The target was a phage protein, possibly a single domain of it, with this sequence: MAKHITIKVPGKHPQTGELTTFELKGQRMDIDIGGQAVPFLIHGRGIGTSLTHIPSGYRIALLGGWLTARYAIPENKPSRATCAQMAIARLVAQYGSRHLLDRLNCKPVINEMADCAR

The starting binder was a nanobody, numbered here sequentially along its chain: ELQLVESGGGLVQAGGSLTVSCAASGFIFRITSMGWSRQAPGKERELVAMINSGGSTDYADTVEGRFTISRDNAKNTLYLQMNSLKPEDTAMYYCVAWATPSPDEPFIIRDYWGQGTQVTVSG

Here is the predicted structure of the unmutated complex.
């Protein structure tokens, strides 16, 4: 089940350049990291498709472009959800589940999941 | 601190060519994925080209075959060569860097944008 939600993310105001927050709309996907279901947002289009950690609003992976566009047979190209799983698996392989969770959980919470929880 | 400065925009006739450039500083350019985004008045921003640290590129369908992204790691400069320009390519073109905000957070990626350079295609 794809759930489309809107979250806040940090960014720069396009007219002033001032640091602020923006709304992003995307597909919520919870991904297991070290036994914990961690909520992520798949957002953007085409080569700009990205994965953002919902509580903090920080982007942690680029899903489009060369990471997913290299398949010689286009029908074998993985789904957005599969790309998100692969991106997380790569980070876990590189840094370890415990370290990744610790760094994500240390971030200030900008999106309170209790307000969006079921 | 991270800075991205675009240049090279201007007015060009349809069918013409133009190169825009982005001078980058404040981060390790050679390991950073970079891109070009554009926004026309009243339209959503569109990411048109990407290049990773290894030089692999990807393009939006709307510009495939006409635009070429490239990078010069020695000069910390990103380029977008635009050929066969159409009036619908008229937009503010922004350099984008997907960089980490801190060496302590190597897996967090923030998008950093320049102020843009205007490209106007007439005819």
């Amino acid at each position: 089940m794809a759930k489309h939600i809107t979250i806040k993310v940090p960014g720069k105001h396009p007219q002033t350049g001032e640091l602020t927050t923006f709304e992003l709309k995307g597909q919520r996907m919870d991904i297991d990291i070290g036994g914990q279901a961690v909520p992520f947002l798949i957002h953007g289009r085409g080569i700009g498709t990205s994965l953002t950690h919902i509580p903090s609003g920080y982007r942690i992976a680029l899903l489009g472009g060369w990471l997913t566009a290299r398949y010689a047979i286009p029908e074998n190209k993985p789904s957005r959800a599969t790309c998100a799983q692969m991106a997380i698996a790569r980070l876990v392989a590189q840094y370890g589940s415990r370290h990744l969770l610790d760094r994500l959980n240390c971030k200030p919470v900008i999106n309170e999941m209790a307000d969006c929880a079921r | 601190e991270l800075q991205l400065v675009e240049s090279g925009g201007g007015l060009v006739q349809a069918g013409g060519s133009l190169t825009v450039s982005c001078a980058a500083s404040g981060f390790i350019f050679r390991i950073t994925s970079m891109g070009w985004s554009r926004q026309a008045p009243g339209k959503e921003r569109e990411l048109v080209a990407m290049i990773n640290s290894g030089g692999s590129t990807d393009y939006a369908d709307t510009v495939e075959g006409r635009f070429t992204i490239s990078r010069d790691n020695a000069k910390n400069t990103l380029y977008l060569q635009m050929n066969s320009l159409k009036p619908e390519d008229t937009a503010m073109y922004y350099c984008v860097a997907w960089a980490t905000p801190s060496p302590d957070e190597p897996f967090i990626i923030r998008d950093y944008w320049g102020q843009g350079t205007q490209v106007t295609v007439s005819g």

The site offered hydrophobic surface around target Ile47 and Leu62, a helical patch including Leu91, Tyr95 and Leu100, and positive charges at Arg59, Arg103 and Lys107. The binder's CDR3 loop lay along target Tyr58 to Leu62 and reached the helical patch, while CDR2 sat by target Ile47, Gly65 and Trp66. Every structure and every effect on binding here was computed, and none was measured. Each design was made from the best one so far, which I'll call the template.

We begin with Glu105Leu and Phe107Arg in CDR3. The glutamate had formed salt bridges with target Arg103 and Lys107, and the phenylalanine had nestled among target Leu91, Tyr95, Leu100 and Arg103. The predicted grip on the target loosened sharply. No reliable binding pose emerged, but removing an acid and putting a positive charge into a greasy patch edged with basic residues were both plausible causes.

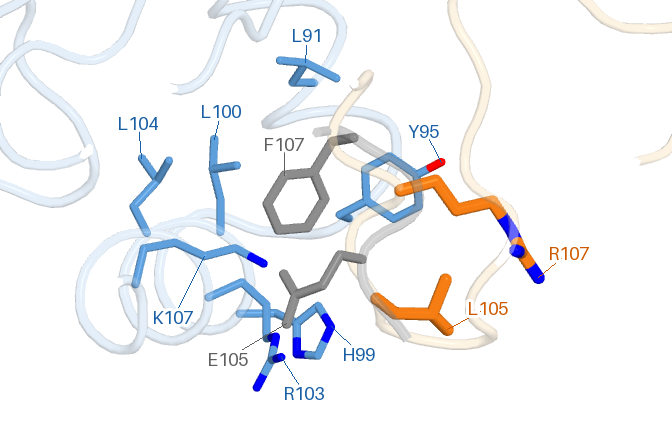
Phe107Arg and Glu105Leu by target Tyr95, Leu100, Arg103 and Lys107, with old side chains gray, new ones orange and target residues blue. These views use one predicted model apiece and draw its polar contacts as dashes; the text follows the consensus of the predictions, so the two can differ.

The next design paired Phe107Arg with Ile109Val. Besides the phenylalanine on the helical patch, this replaced an isoleucine that lay against target Arg59, Ile60 and Ala61, hydrogen bonding backbone to backbone with Arg59. Predicted affinity went far down. Again the binder could not be placed with confidence. Suspicion fell on the shared arginine, although it was never tried alone.

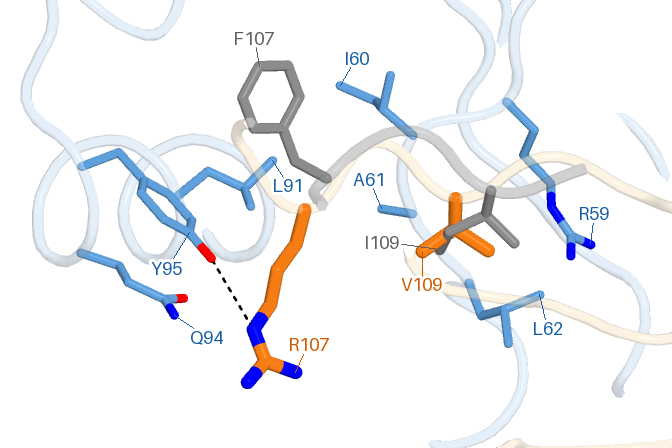
Phe107Arg and Ile109Val with target Arg59, Ile60, Leu91 and Tyr95.

Arg110Tyr changed a CDR3 residue that only grazed target Tyr58. The computed verdict was an equivalent binder, so the starting sequence remained the template. The new ring did rest against target Tyr58, but that contact brought no evident benefit here.

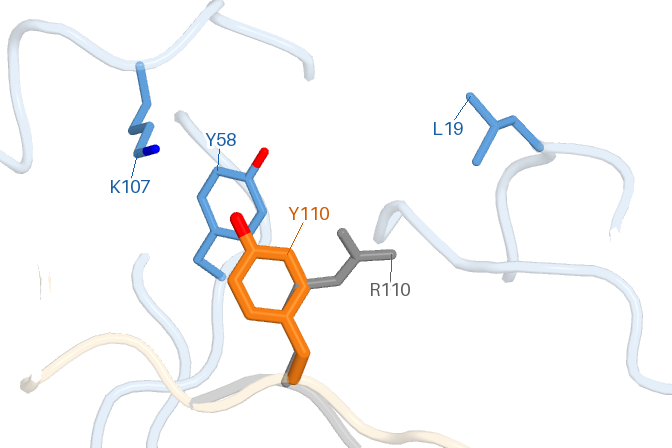
Arg110Tyr with target Leu19, Tyr58 and Lys107.

Then came Ser33Ile in CDR1, with Glu105Gln and Ile108Trp in CDR3. The serine had touched target Trp66, the glutamate had held its salt bridges, and the isoleucine had leaned on target Tyr58 and Lys107. Introducing these swaps kept predicted affinity about level. Ile33 met target Leu62, and Trp108 spread across target His53, Tyr58, Ile60, Leu104 and Lys107. However, the neutral Gln105 gave up the salt bridges, and binder Ile109 lost its packing against target Arg59. Gains and losses may have cancelled.

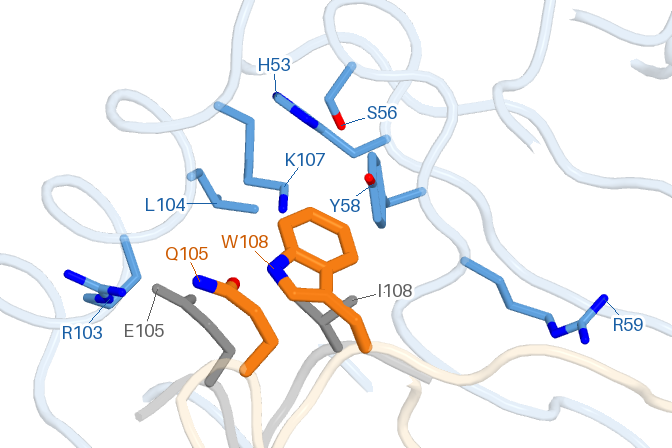
Ile108Trp and Glu105Gln among target His53, Tyr58, Arg103 and Lys107.

Another CDR3 design combined Trp98Tyr, Asp104Gly and Asp111Thr. Trp98 had rested on target Leu62, Asp104 had brushed target Arg103, and Asp111 had formed a salt bridge with target Arg59. The predicted outcome was essentially no change in affinity. Tyr98 still covered the leucine and Thr111 hydrogen bonded to target Arg59, so each perhaps did enough of the old job. A salt bridge between binder Glu44 and target Arg45 also disappeared.

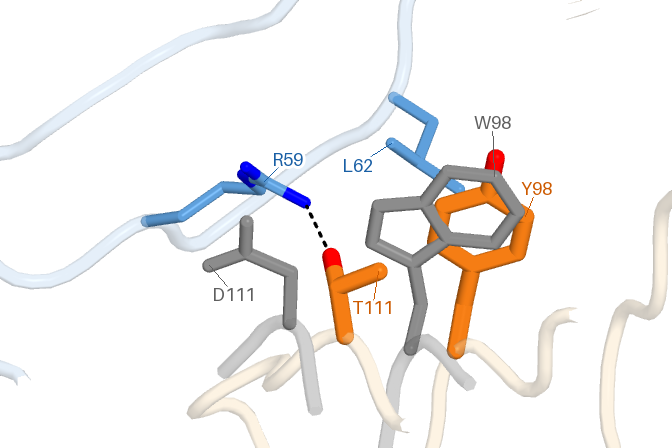
Trp98Tyr and Asp111Thr beside target Arg59 and Leu62.

Over in CDR2, Asp58Arg reversed the charge of a residue lying against target Ile47 and Gly65. The modelled grip neither tightened nor loosened. The arginine stayed on Gly65 and hydrogen bonded to its backbone but left Ile47, apparently an even trade.

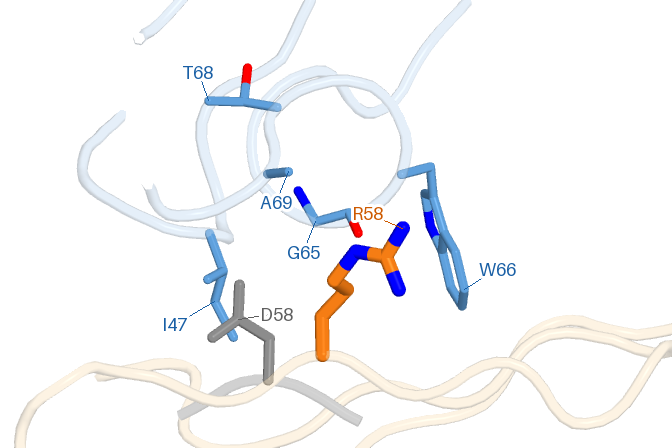
Asp58Arg near target Ile47, Gly65, Thr68 and Ala69.

Asp58Arg was then combined with Ser56Ile in CDR2 and Ser102Asp in CDR3. Asp58 had the contacts just described, Ser56 had skimmed target Trp66, and Ser102 had no lasting partner. Predicted affinity went up, and this design became the template. Arg58 made its hydrogen bond to target Gly65 and also reached Ala69, while binder framework residue Leu47 gained contact with target Gly48. Ile56 only skimmed Trp66, and Asp102 just reached target Arg103, where a negative charge may have helped. Since Arg58 alone had changed little, the gain seemed to need at least one of its companions.

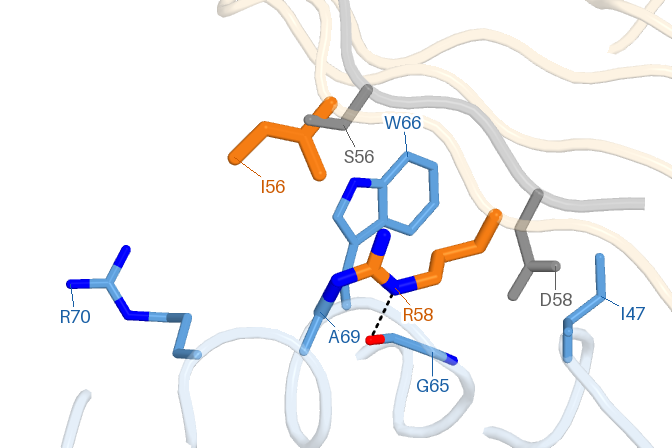
Asp58Arg and Ser56Ile with target Ile47, Gly65, Trp66 and Ala69.

On that template, Ile108Phe and Ile109Glu replaced neighbouring CDR3 residues, the first lying on target Tyr58 and the second along target Arg59 to Ala61. The computed verdict was a severely impaired binder. With no trustworthy pose, I can only infer why. Burying a charge where Ile109 had fitted would probably be costly, though the new ring could have contributed.

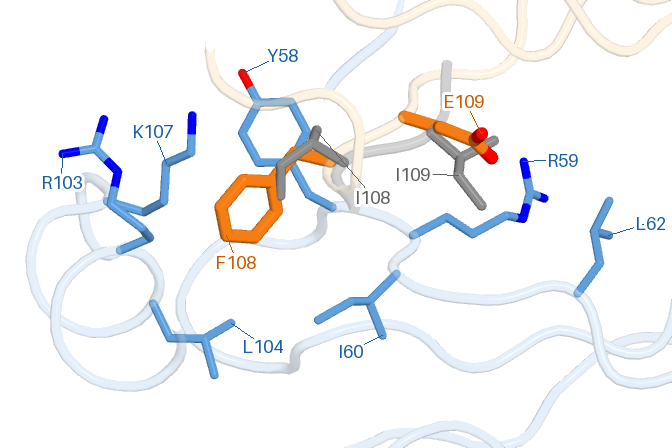
Ile108Phe and Ile109Glu with target Tyr58, Arg59, Ile60 and Lys107.

Next were Asn52Ser in CDR2 and Glu105Val in CDR3. The asparagine had lain against target Trp66, and the glutamate had paired with target Arg103 and Lys107. Introducing the two swaps lowered predicted affinity. Ser52 had no stable contact, and Val105 touched Arg103 but could form no salt bridge. Other contacts shifted both ways, including a new bridge from binder Asp102 to target Lys107. Either swap could have been responsible.

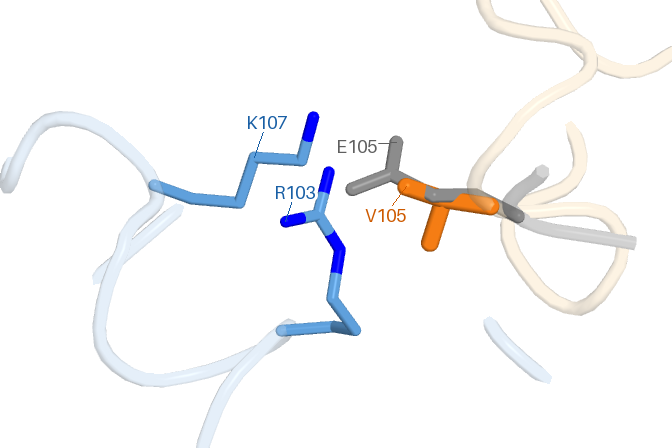
Glu105Val facing target Arg103 and Lys107.

Asp111Tyr changed the CDR3 acid that paired with target Arg59. The predicted outcome was a loss of affinity. The tyrosine hardly reached the arginine. Threonine had earlier kept a hydrogen bond there, so the position seemed to need a polar link to Arg59, which this bulky ring did not supply.

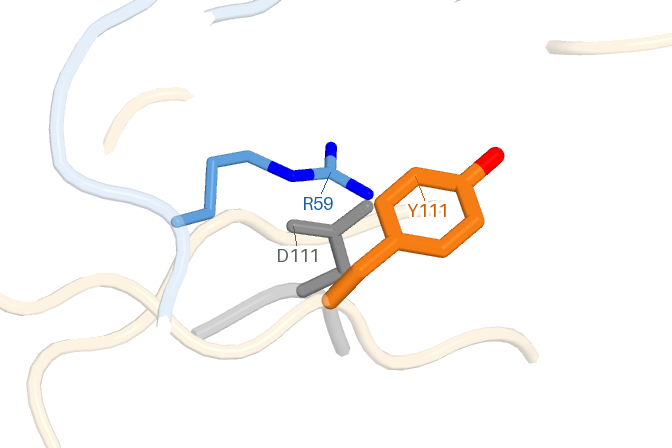
Asp111Tyr beside target Arg59.

Arg110Tyr came up again, now on a template where Arg110 had no persistent target contact. The predicted grip tightened greatly, and the swap joined the template. Tyr110 lay on target Tyr58, while binder Arg58 picked up target Ile47 and Thr68. Binder Leu47 drew back from target Gly48, and binder Met50 from target Ile47. The same two rings had met before without benefit, so their contact alone did not explain the gain. Perhaps the tyrosine and the intervening swaps together seated the binder better.

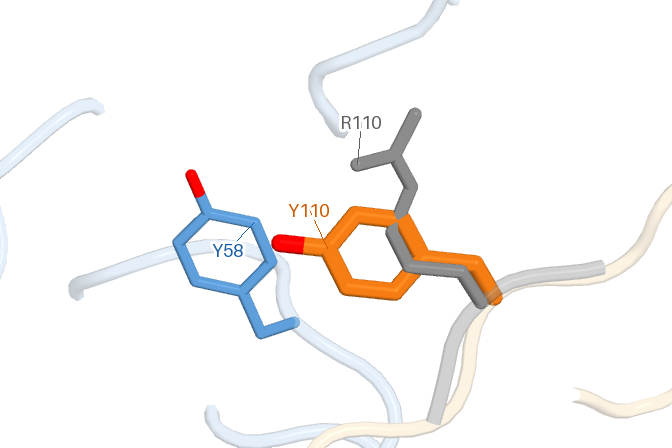
Arg110Tyr next to target Tyr58.

The following design carried Arg58Ala, Phe107Glu and Asp111Trp. The arginine had spanned target Ile47, Gly65, Thr68 and Ala69, the phenylalanine had filled the helical patch, and the aspartate had bridged to target Arg59. Computed affinity dropped steeply. No convincing pose was found. An acid seemed a poor match for the patch's leucines, but with three attachment points altered together, no single swap could be blamed.

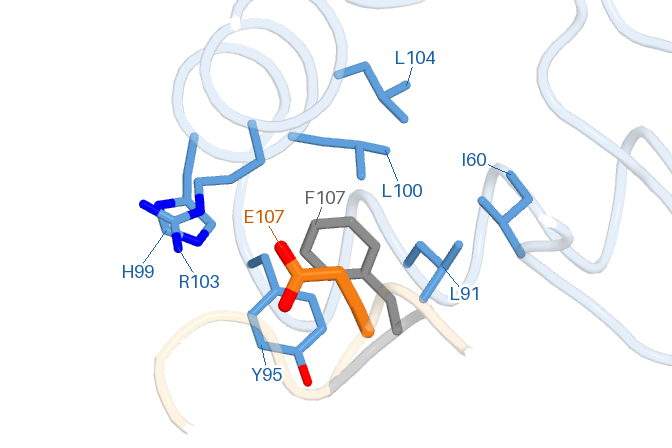
Phe107Glu among target Leu91, Tyr95, Leu100 and Leu104.

Asp104Ser altered a CDR3 residue in only glancing contact with target Arg103. The verdict of the prediction was an impaired binder. Serine lightly touched target His99 and Arg103, so the contacts explained little. The acid may have offered longer-range attraction or shaped the loop, although glycine had been tolerated there alongside other swaps on the starting template.

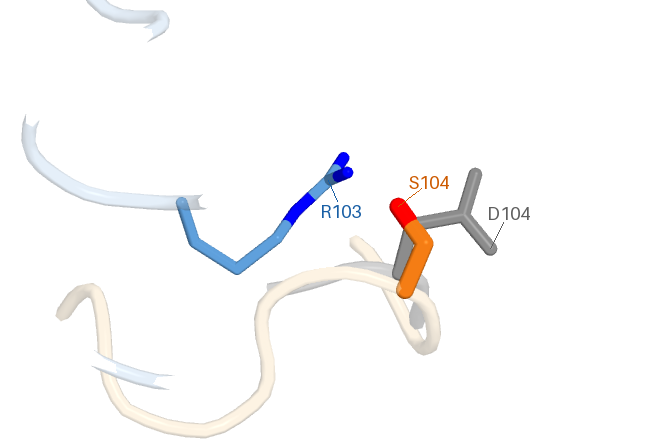
Asp104Ser near target Arg103.

In CDR1, Ser33Ala removed the hydroxyl from a residue that now just brushed target Leu62. Introducing it reduced the expected affinity. Ala33 settled against target Trp66 and binder Met50 regained target Ile47, but binder Arg58 lost target Thr68. A small shift in seating may have cost more than it returned.

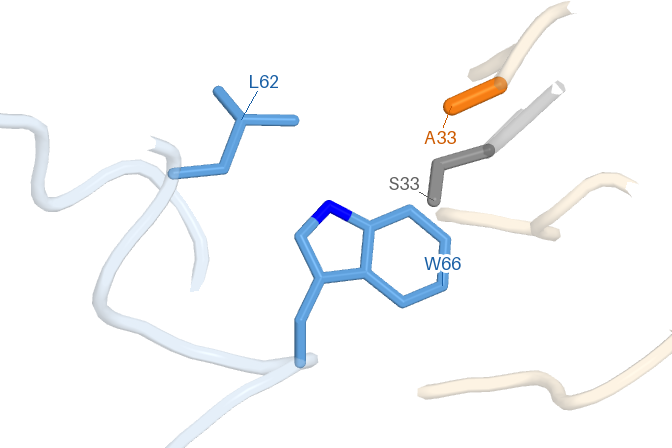
Ser33Ala with target Leu62 and Trp66.

Another design joined Met50Leu and Arg58Met in CDR2 with Asp111Trp in CDR3. Met50 had made only faint contact with target Ile47, Arg58 had lain across the surface around target Gly65 and hydrogen bonded to its backbone, and Asp111 had paired with target Arg59. The predicted outcome was a large loss of affinity. No dependable pose remained to inspect. Methionine could not replace the arginine's hydrogen bond, nor tryptophan the aspartate's salt bridge, so losing both polar links was a plausible cause.

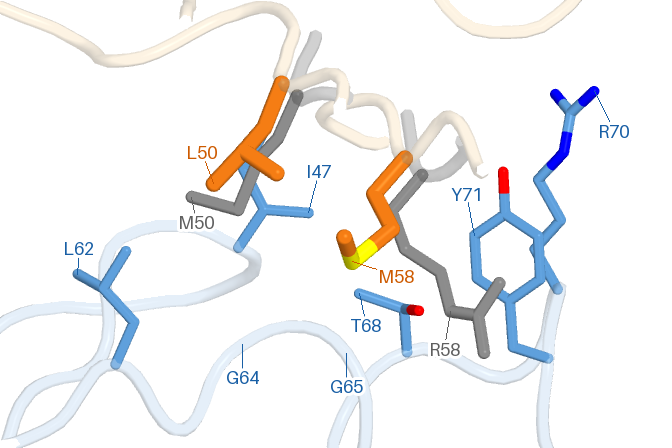
Arg58Met and Met50Leu with target Ile47, Leu62, Gly65 and Thr68.

Ser33Ala and Asp104Ser were then made together, replacing residues at the fringes of target Leu62 and Arg103 respectively. The modelled grip loosened greatly. Ala33 held no consistent contact, Ser104 grazed Arg103, and binder Leu47 regained target Gly48. The two separate penalties appeared to accumulate, for reasons the contacts did not reveal.

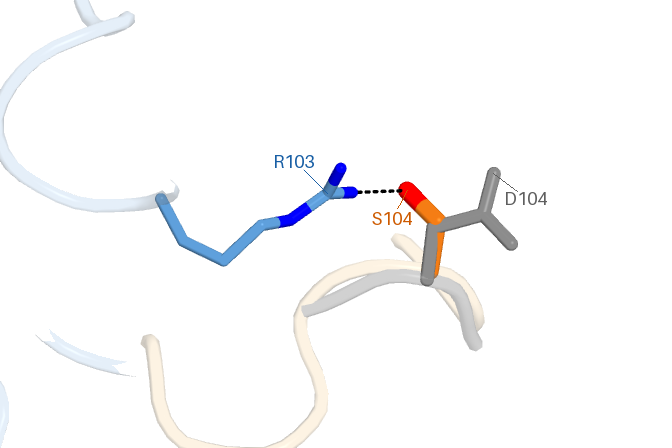
Asp104Ser beside target Arg103.

Ser33Ala was also paired with its CDR1 neighbour, Thr32Ile. The threonine had no regular partner on the target, and the serine sat at the edge of target Leu62. Predicted affinity went up, and both swaps entered the template. Ile32 now rested on target Leu62, while Ala33 only brushed it. Because the alanine alone had been unfavorable, the isoleucine's new hydrophobic contact probably drove the gain, although Thr32Ile was never tried by itself.

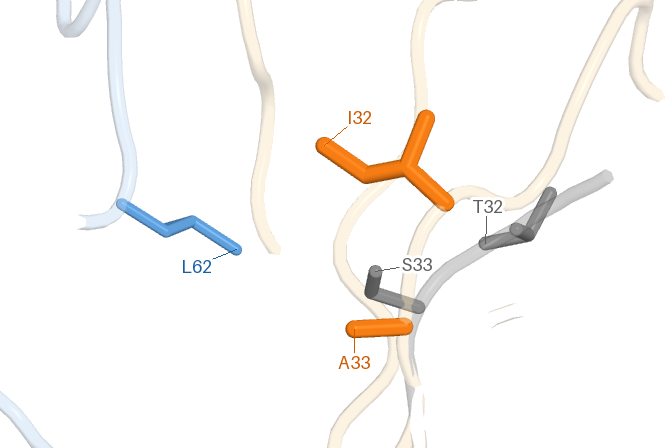
Thr32Ile and Ser33Ala next to target Leu62.

That design was the best overall, with a confidently modelled interface and far better predicted binding than the start. It carried Thr32Ile, Ser33Ala, Ser56Ile, Asp58Arg, Ser102Asp and Arg110Tyr.

Its sequence was: ELQLVESGGGLVQAGGSLTVSCAASGFIFRIIAMGWSRQAPGKERELVAMINSGGITRYADTVEGRFTISRDNAKNTLYLQMNSLKPEDTAMYYCVAWATPDPDEPFIIYDYWGQGTQVTVSG

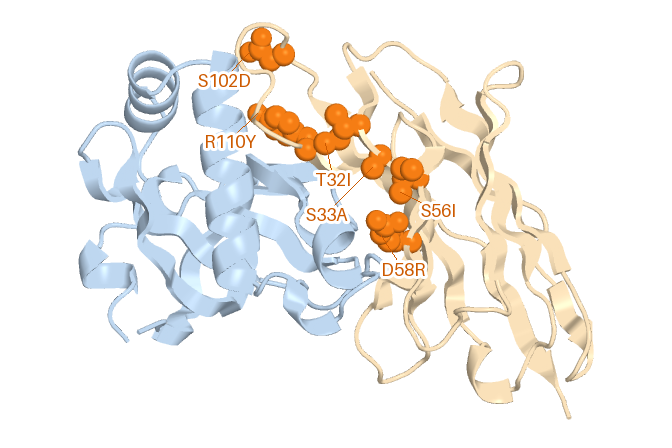
The whole final complex, with the target pale blue, the binder pale orange and the side chains that differ from the start as orange spheres.

So what did this target want from a binder? The predictions favored a hydrophobic core in CDR3: Phe107 in the helical patch, Ile109 along target Arg59 to Ala61, Ile108 and Tyr110 on target Tyr58, and an aromatic ring at binder position 98 on target Leu62. Around that core they favored acids facing the target's positive charges, with Glu105 at target Arg103 and Lys107, Asp104 nearby, and Asp111, or possibly a small hydrogen bonding substitute, at target Arg59. Outside CDR3, they favored a hydrophobic Ile32 on target Leu62 and a long Arg58 reaching the backbone of target Gly65, accompanied by binder Ile56 and Asp102.

They argued against charges at binder positions 107 and 109, although those came only with other swaps, and against a bulky ring at 111, serine at 104, or alanine at 33 without Ile32. Context mattered too: the same tyrosine at binder position 110 left predicted affinity level on one template and raised it greatly on another.